Biochemist: The target is a DinB-like domain-containing protein from Phycisphaerales.

Target sequence: MTPRLRAGGFRKERTMGQVASIIKSLNTLTMGYADRVASGIGADQFRRMPKGVNTNSPAFNYGHLAIYPERLLPLLGRPELARPDEKWEEMFNAKAVCKDDPDGTVYPPMEQIMARFRDRYRVLLEVAAETGDEVFARANPNEQTAARFPTIGALVTFLTSAHLMMHLGQISAWRRIMGMGPAN

Starting minibinder: MTPEEKYEFLKEKVFKGEDEFFDIFAVASSFKGDEEFKDYLVKQLSKITGVDEDKIKDFLDFLSEF

Backbone model:
Amino acid sequence: MTPRLRAGGFRKERTMGQVASIIKSLNTLTMGYADRVASGIGADQFRRMPKGVNTNSPAFNYGHLAIYPERLLPLLGRPELARPDEKWEEMFNAKAVCKDDPDGTVYPPMEQIMARFRDRYRVLLEVAAETGDEVFARANPNEQTAARFPTIGALVTFLTSAHLMMHLGQISAWRRIMGMGPAN
Amino acid sequence: MTPEEKYEFLKEKVFKGEDEFFDIFAVASSFKGDEEFKDYLVKQLSKITGVDEDKIKDFLDFLSEF
Repeated sequence: MTPRLRAGGFRKERTMGQVASIIKSLNTLTMGYADRVASGIGADQFRRMPKGVNTNSPAFNYGHLAIYPERLLPLLGRPELARPDEKWEEMFNAKAVCKDDPDGTVYPPMEQIMARFRDRYRVLLEVAAETGDEVFARANPNEQTAARFPTIGALVTFLTSAHLMMHLGQISAWRRIMGMGPAN
Repeated sequence: MTPEEKYEFLKEKVFKGEDEFFDIFAVASSFKGDEEFKDYLVKQLSKITGVDEDKIKDFLDFLSEF
């Protein structure tokens, strides 16, 4: 990121902003954990809920997480990189209730969900790394969350850190309920 | 199962070791449509932390919007 100006010729390199740097540090850890909690989960179990205890399946958790890059990319000035999908939103939004899917007829297959989750966060985090502090300092336009997250930077940081880890923690718990043991 | 029975089942399988608080919290944060069990988990979190049940419930309700 740091090739810098030399006399008479220059390559414009923007140093990473402070918010972007914080997000990058956090997401090295959180995205690594996202891979670890998926490890060893079979496609036949991925969409399952435990019997007798309601907890979100890995399919629901990763599917839900994959919504947020599409909402955040426009806020970072890159709406053309978002891939909004109304069916995905309806299936996985915060109001949706996870369903057990033993026959694979409710949710997309594991490969599709994991590919979308990984791709959408990869794009979001690459854009965030290139985003200046002036963008992150802008007011959060979402009236429902602005009281807690007054700036775009606060909202993006929350959704790529604490929020991400909470859903990954649900997957870790799911693994132990299903008899697989913890990820770490 | 009753809320207590569900809790005891999960205590054997999930709520073990040094991360008990976070494990109970993770399960509580994932429940929709089982409010009786969620309320029971909130009581357990309150006992562990000493934090008022209403504050724990408010935080979980906040997180449920995401």

Structural biologist: All structures and outcomes here are computed predictions, with no laboratory measurement behind them.

Biochemist: How do the binder replacements F9->Y and L10->K alter the interaction?

Structural biologist: The predicted interaction is greatly diminished. In the starting binder's first helix, both residues rest on target V53, and L10 also on I177. The variant cannot be placed reliably. Polar groups probably suit this hydrophobic patch poorly, though either replacement could be responsible.

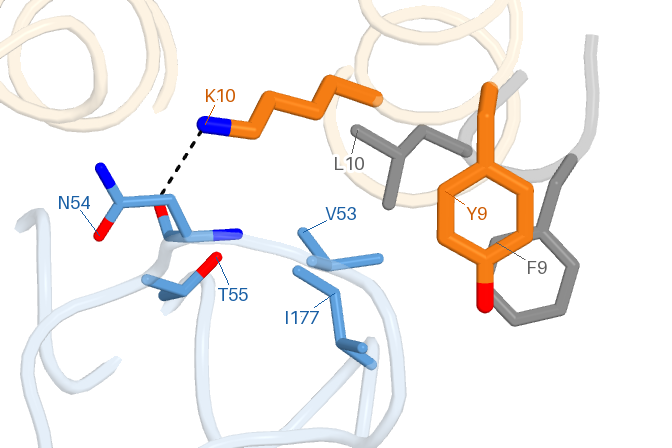
L10->K and F9->Y near target V53 and I177, with old side chains gray, new ones orange and target residues blue. These views use one predicted model apiece and draw its polar contacts as dashes; the text follows the consensus of the predictions, so the two can differ.

Biochemist: In what direction do K13->E and K32->R move binding?

Structural biologist: Downward, in the prediction. Binder K13 only grazes target R176 and I177, while loop residue K32 hydrogen-bonds to the target's A94 backbone. No dependable arrangement emerges to show which change matters.

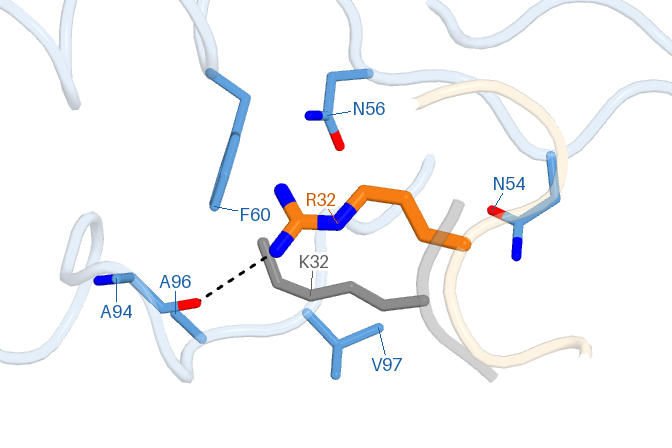
K32->R near target N54, N56, A94 and V97.

Biochemist: Do D23->F, F31->M and F66->N weaken or strengthen binding?

Structural biologist: They are predicted to weaken it. Binder D23 forms a salt bridge with target R176, F31 leans on N54, and the terminal F66 nestles among target T145, F149, F158, L159 and H163. The new complex is uncertain, but losing both a charge pair and a nestled ring is plausibly costly.

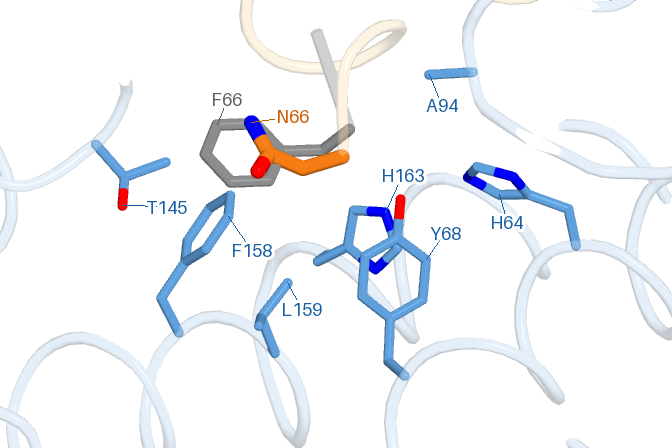
F66->N near target F158, L159 and H163.

Biochemist: What does K13->Q do alone?

Structural biologist: It impairs predicted binding. The binder's lysine brushes target R176 and I177, and glutamine makes no lasting contact. So small a change in contacts hardly explains the loss.

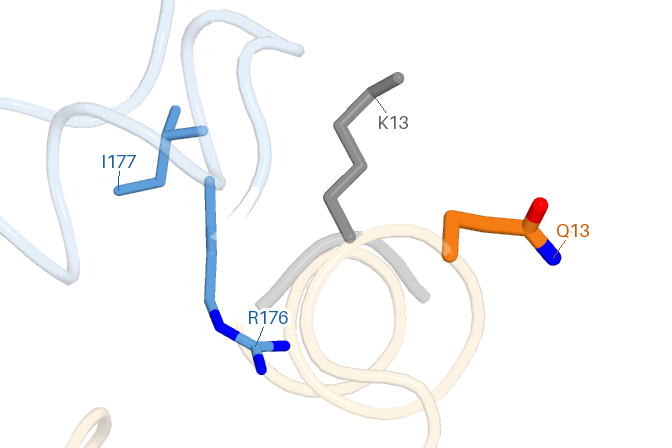
K13->Q near target R176 and I177.

Biochemist: How do I24->L, S30->K and K38->M affect the interaction?

Structural biologist: The modelled interaction is much diminished. Of these binder residues, only S30, in the second helix, engages the target, hydrogen-bonding to T55 and lying against Q170. A long lysine may not fit there, although the variant gives no trustworthy structure to check.

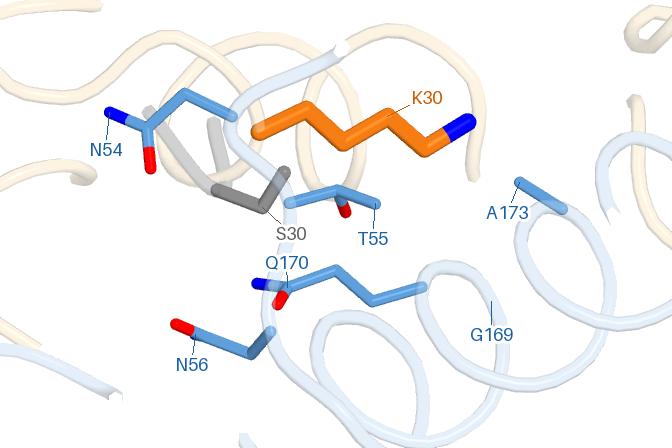
S30->K near target T55, N56 and Q170.

Biochemist: Which way do K6->E and A26->L shift binding?

Structural biologist: Downward, as computed. Binder K6 skims target G52, and A26 skims G169 and Q170. The variant's placement is unresolved, so either the charge reversal or the bulkier leucine could be the cause.

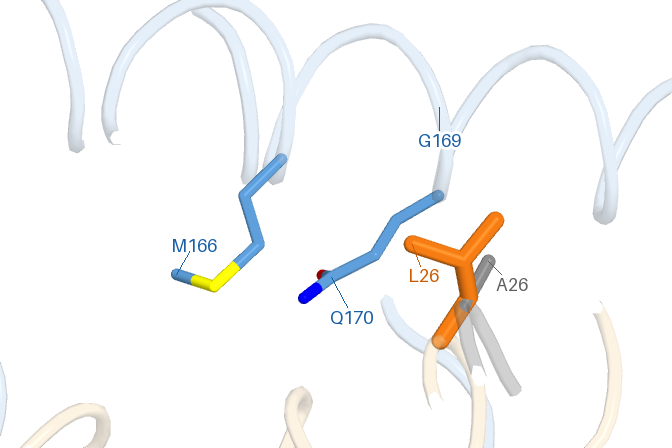
A26->L near target M166, G169 and Q170.

Biochemist: Is binding weaker or stronger with D23->Y and F66->L?

Structural biologist: Probably weaker, though the prediction leaves doubt. Binder Y23 gives up the salt bridge to target R176. L66 still meets target F158 and H163 and adds M166, but misses T145, F149 and L159, suggesting it fills that pocket less fully.

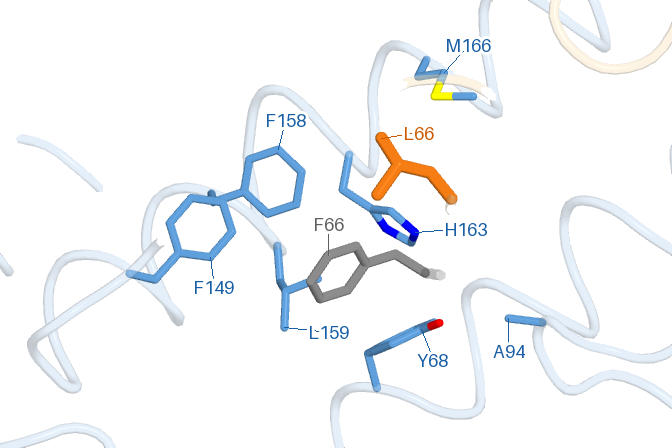
F66->L near target F149, F158, H163 and M166.

Biochemist: What do M1->I, S30->Q and F66->E do?

Structural biologist: They severely impair predicted binding, leaving no credible arrangement. Binder M1 loses its place on target G52, position 30 grows beside target T55, and a charge replaces the ring in a largely hydrophobic pocket. Their shares cannot be separated.

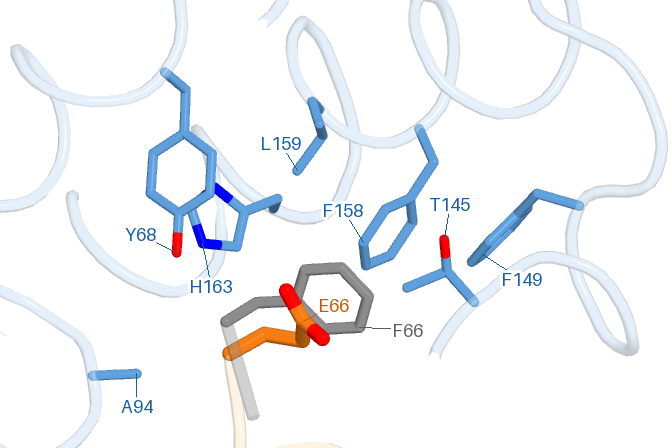
F66->E near target F149, F158, L159 and H163.

Biochemist: How does F66->Q alone alter the interaction?

Structural biologist: The predicted interaction is diminished, with no reliable placement. This isolates binder position 66: a flexible amide apparently cannot stand in for a ring against target F149, F158 and L159.

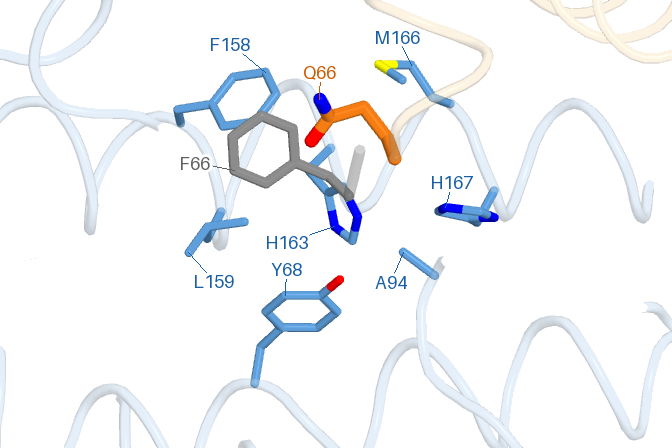
F66->Q near target F158, L159 and H163.

Biochemist: Where do F25->H, F62->L and L63->T take binding?

Structural biologist: Sharply downward, in the prediction. Binder F25 only grazes target M166, but in the fourth helix F62 lies against target R148 and F149, and L63 against F158 and M166. The new complex is unresolved; shrinking both side chains plausibly strips away hydrophobic contact.

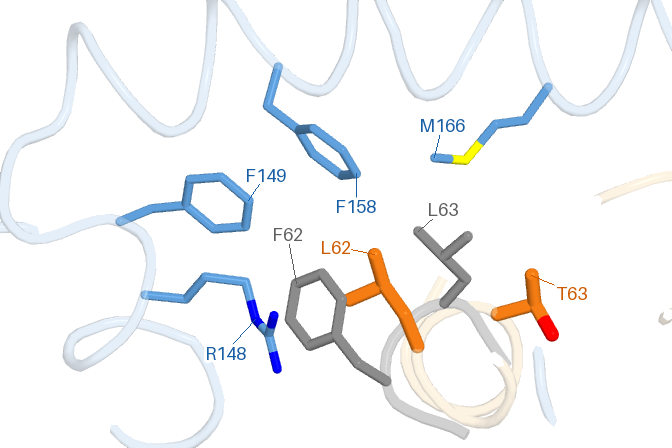
F62->L and L63->T near target R148, F149, F158 and M166.

Biochemist: Does Y40->I weaken or strengthen binding?

Structural biologist: It strengthens predicted binding, giving the best design so far. Neither side chain at this third-helix position holds a target contact. Binder S30 gains packing against target T55 while other contacts lapse, so the benefit is unexplained and perhaps indirect.

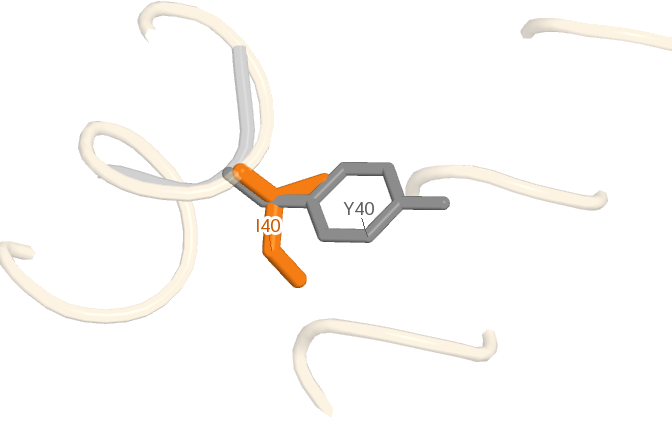
Y40->I, with no target residue close enough to draw.

Biochemist: With I40 carried forward, what do D19->T and F25->M do?

Structural biologist: They impair modelled binding. Binder loop residue D19 now forms a salt bridge with target R176, which neutral threonine cannot keep. Position 25 also loses its faint touch on target M166. The lost charge pair is a possible cause, but it is not isolated.

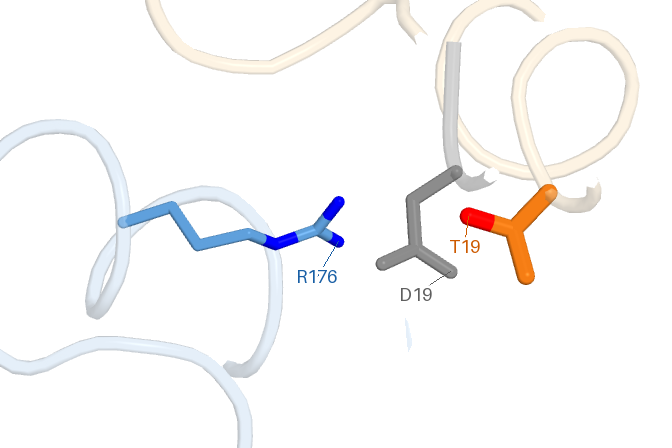
D19->T near target R176.

Biochemist: How do S30->T, F31->Q and F66->Y change the interaction?

Structural biologist: The predicted interaction is enhanced, and all three are kept. Binder T30 and Q31 hydrogen-bond to the target's N54 backbone, where F31 merely rested against that residue. Y66 keeps a ring against target F158 and H163, and its backbone adds hydrogen bonds to Y68 and H167. Polar partners seem to suit the N54 loop, though the credit belongs to the set.

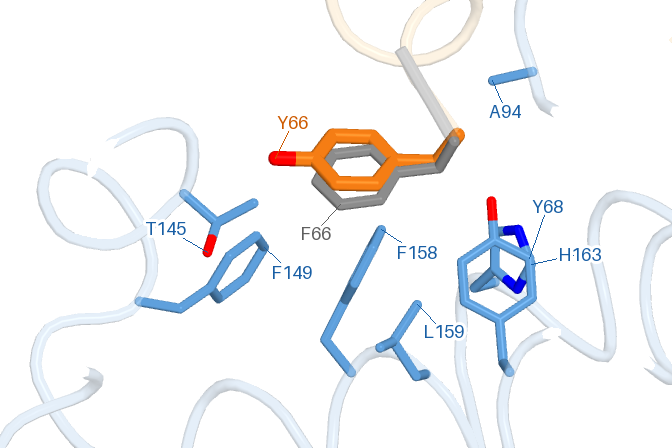
F66->Y near target Y68, F158 and H163.

Biochemist: In what direction do A26->V, D54->E and Y66->F move binding?

Structural biologist: Downward from the best design so far, as predicted. Binder V26 adds target M166 and G169, and binder position 54 stays off the interface. F66 regains target F149 and L159 but loses backbone bonds to Y68, H163 and H167, and binder D19 releases R176. These losses may outweigh the packing.

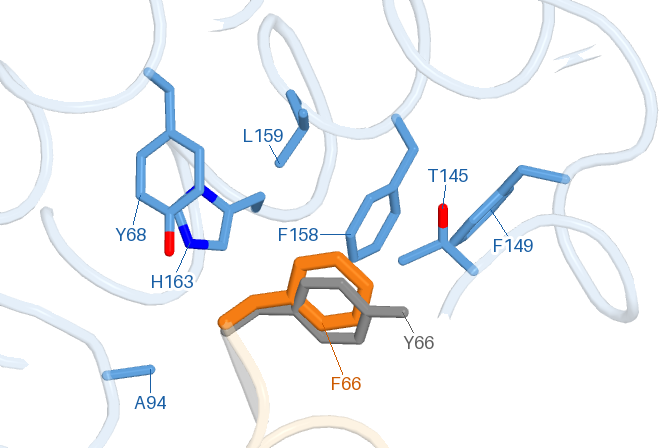
Y66->F near target Y68, F149, L159 and H163.

Biochemist: Do I24->M and F59->E weaken or strengthen binding?

Structural biologist: They weaken it in the model. Binder position 24 stays clear of the target. E59 forms a salt bridge with target R148, but binder E65 loses its own, so the bridge effectively changes hands. Binder V27 and T30 also slip off target T55.

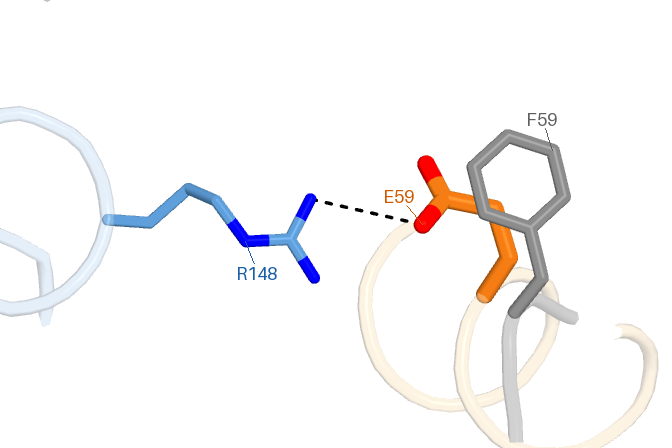
F59->E near target R148.

Biochemist: What do D23->N, T30->V and E65->Q do?

Structural biologist: They greatly impair predicted binding. Binder N23 and Q65 lose the salt bridges to target R176 and R148. V30 resembles threonine in shape but lacks the hydroxyl that bonds to the target's N54 backbone. Together, this suggests that shape alone is insufficient.

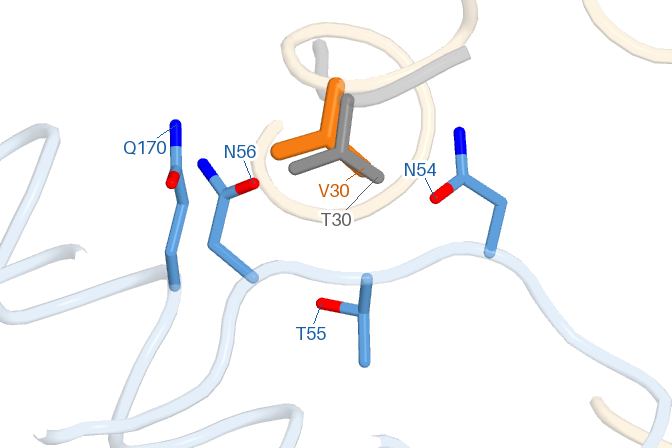
T30->V near target N54, T55, N56 and Q170.

Biochemist: How do S29->Q, F59->E and Y66->F alter the interaction?

Structural biologist: The computed interaction is enhanced, making this the best design so far. Binder Q29 keeps the hydrogen bond to target Q170 and reaches M166, E59 pairs with R148, and F66 adds L159 while retaining its backbone bonds. The last two replacements each appeared in a losing variant, so context seems to matter.

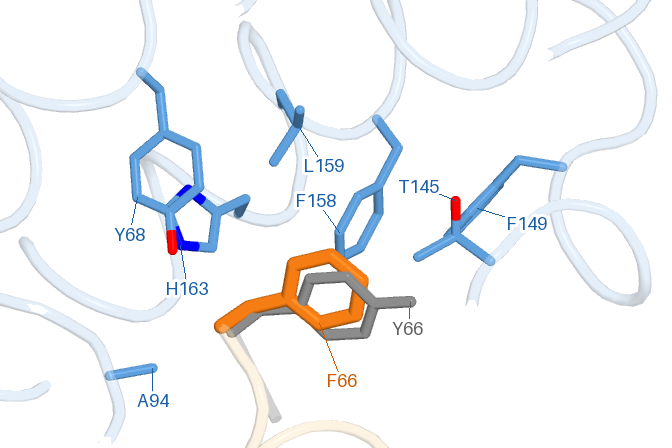
Y66->F near target F158, L159 and H163.

Biochemist: From there, which way do A26->V and E65->L move binding?

Structural biologist: Upward, in the prediction, and both are kept. Binder V26 extends from target Q170 onto M166 and G169. L65 settles against target Q144, whereas E65 now only brushed Y68 and A94. The added packing may outweigh binder D19's lost salt bridge, though neither replacement is isolated.

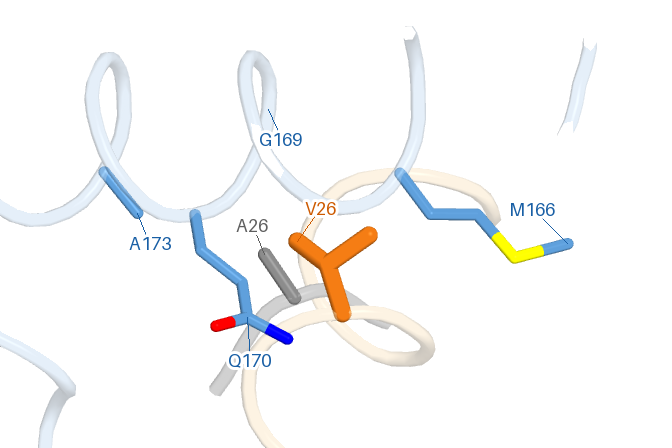
A26->V near target M166, G169 and Q170.

Biochemist: Which design is best overall?

Structural biologist: That last variant, predicted to bind far better than the start, with a confidently modelled interface. It carries A26->V, S29->Q, S30->T, F31->Q, Y40->I, F59->E and E65->L.

Final sequence: MTPEEKYEFLKEKVFKGEDEFFDIFVVAQTQKGDEEFKDILVKQLSKITGVDEDKIKDELDFLSLF

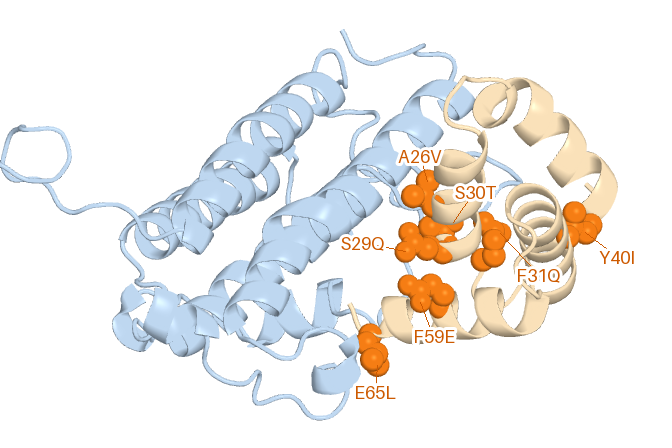
The final complex, target pale blue and binder pale orange, with side chains that differ from the start as orange spheres.

Biochemist: What does this target want from a binder?

Structural biologist: The predictions favor an aromatic ring at binder position 66, against target F158 and H163, supported by hydrophobic F62 and L63. Binder F9, L10 and V14 cover the patch around target V53 and I177, while V26 and L65 add packing near M166 and Q144.

They also favor hydrogen-bonding side chains at binder positions 29 to 31, facing target Q170 and the N54 backbone, and acidic ones at 23 and 59, facing R176 and R148. Isoleucine at binder position 40 and lysine at 13 are preferred for unclear reasons.

They disfavor polar, non-aromatic residues at binder position 66, long side chains at 30, loss of the charge at 23, and polar or smaller replacements in the hydrophobic patches. Most of that evidence comes from combined replacements, so individual preferences remain inferences.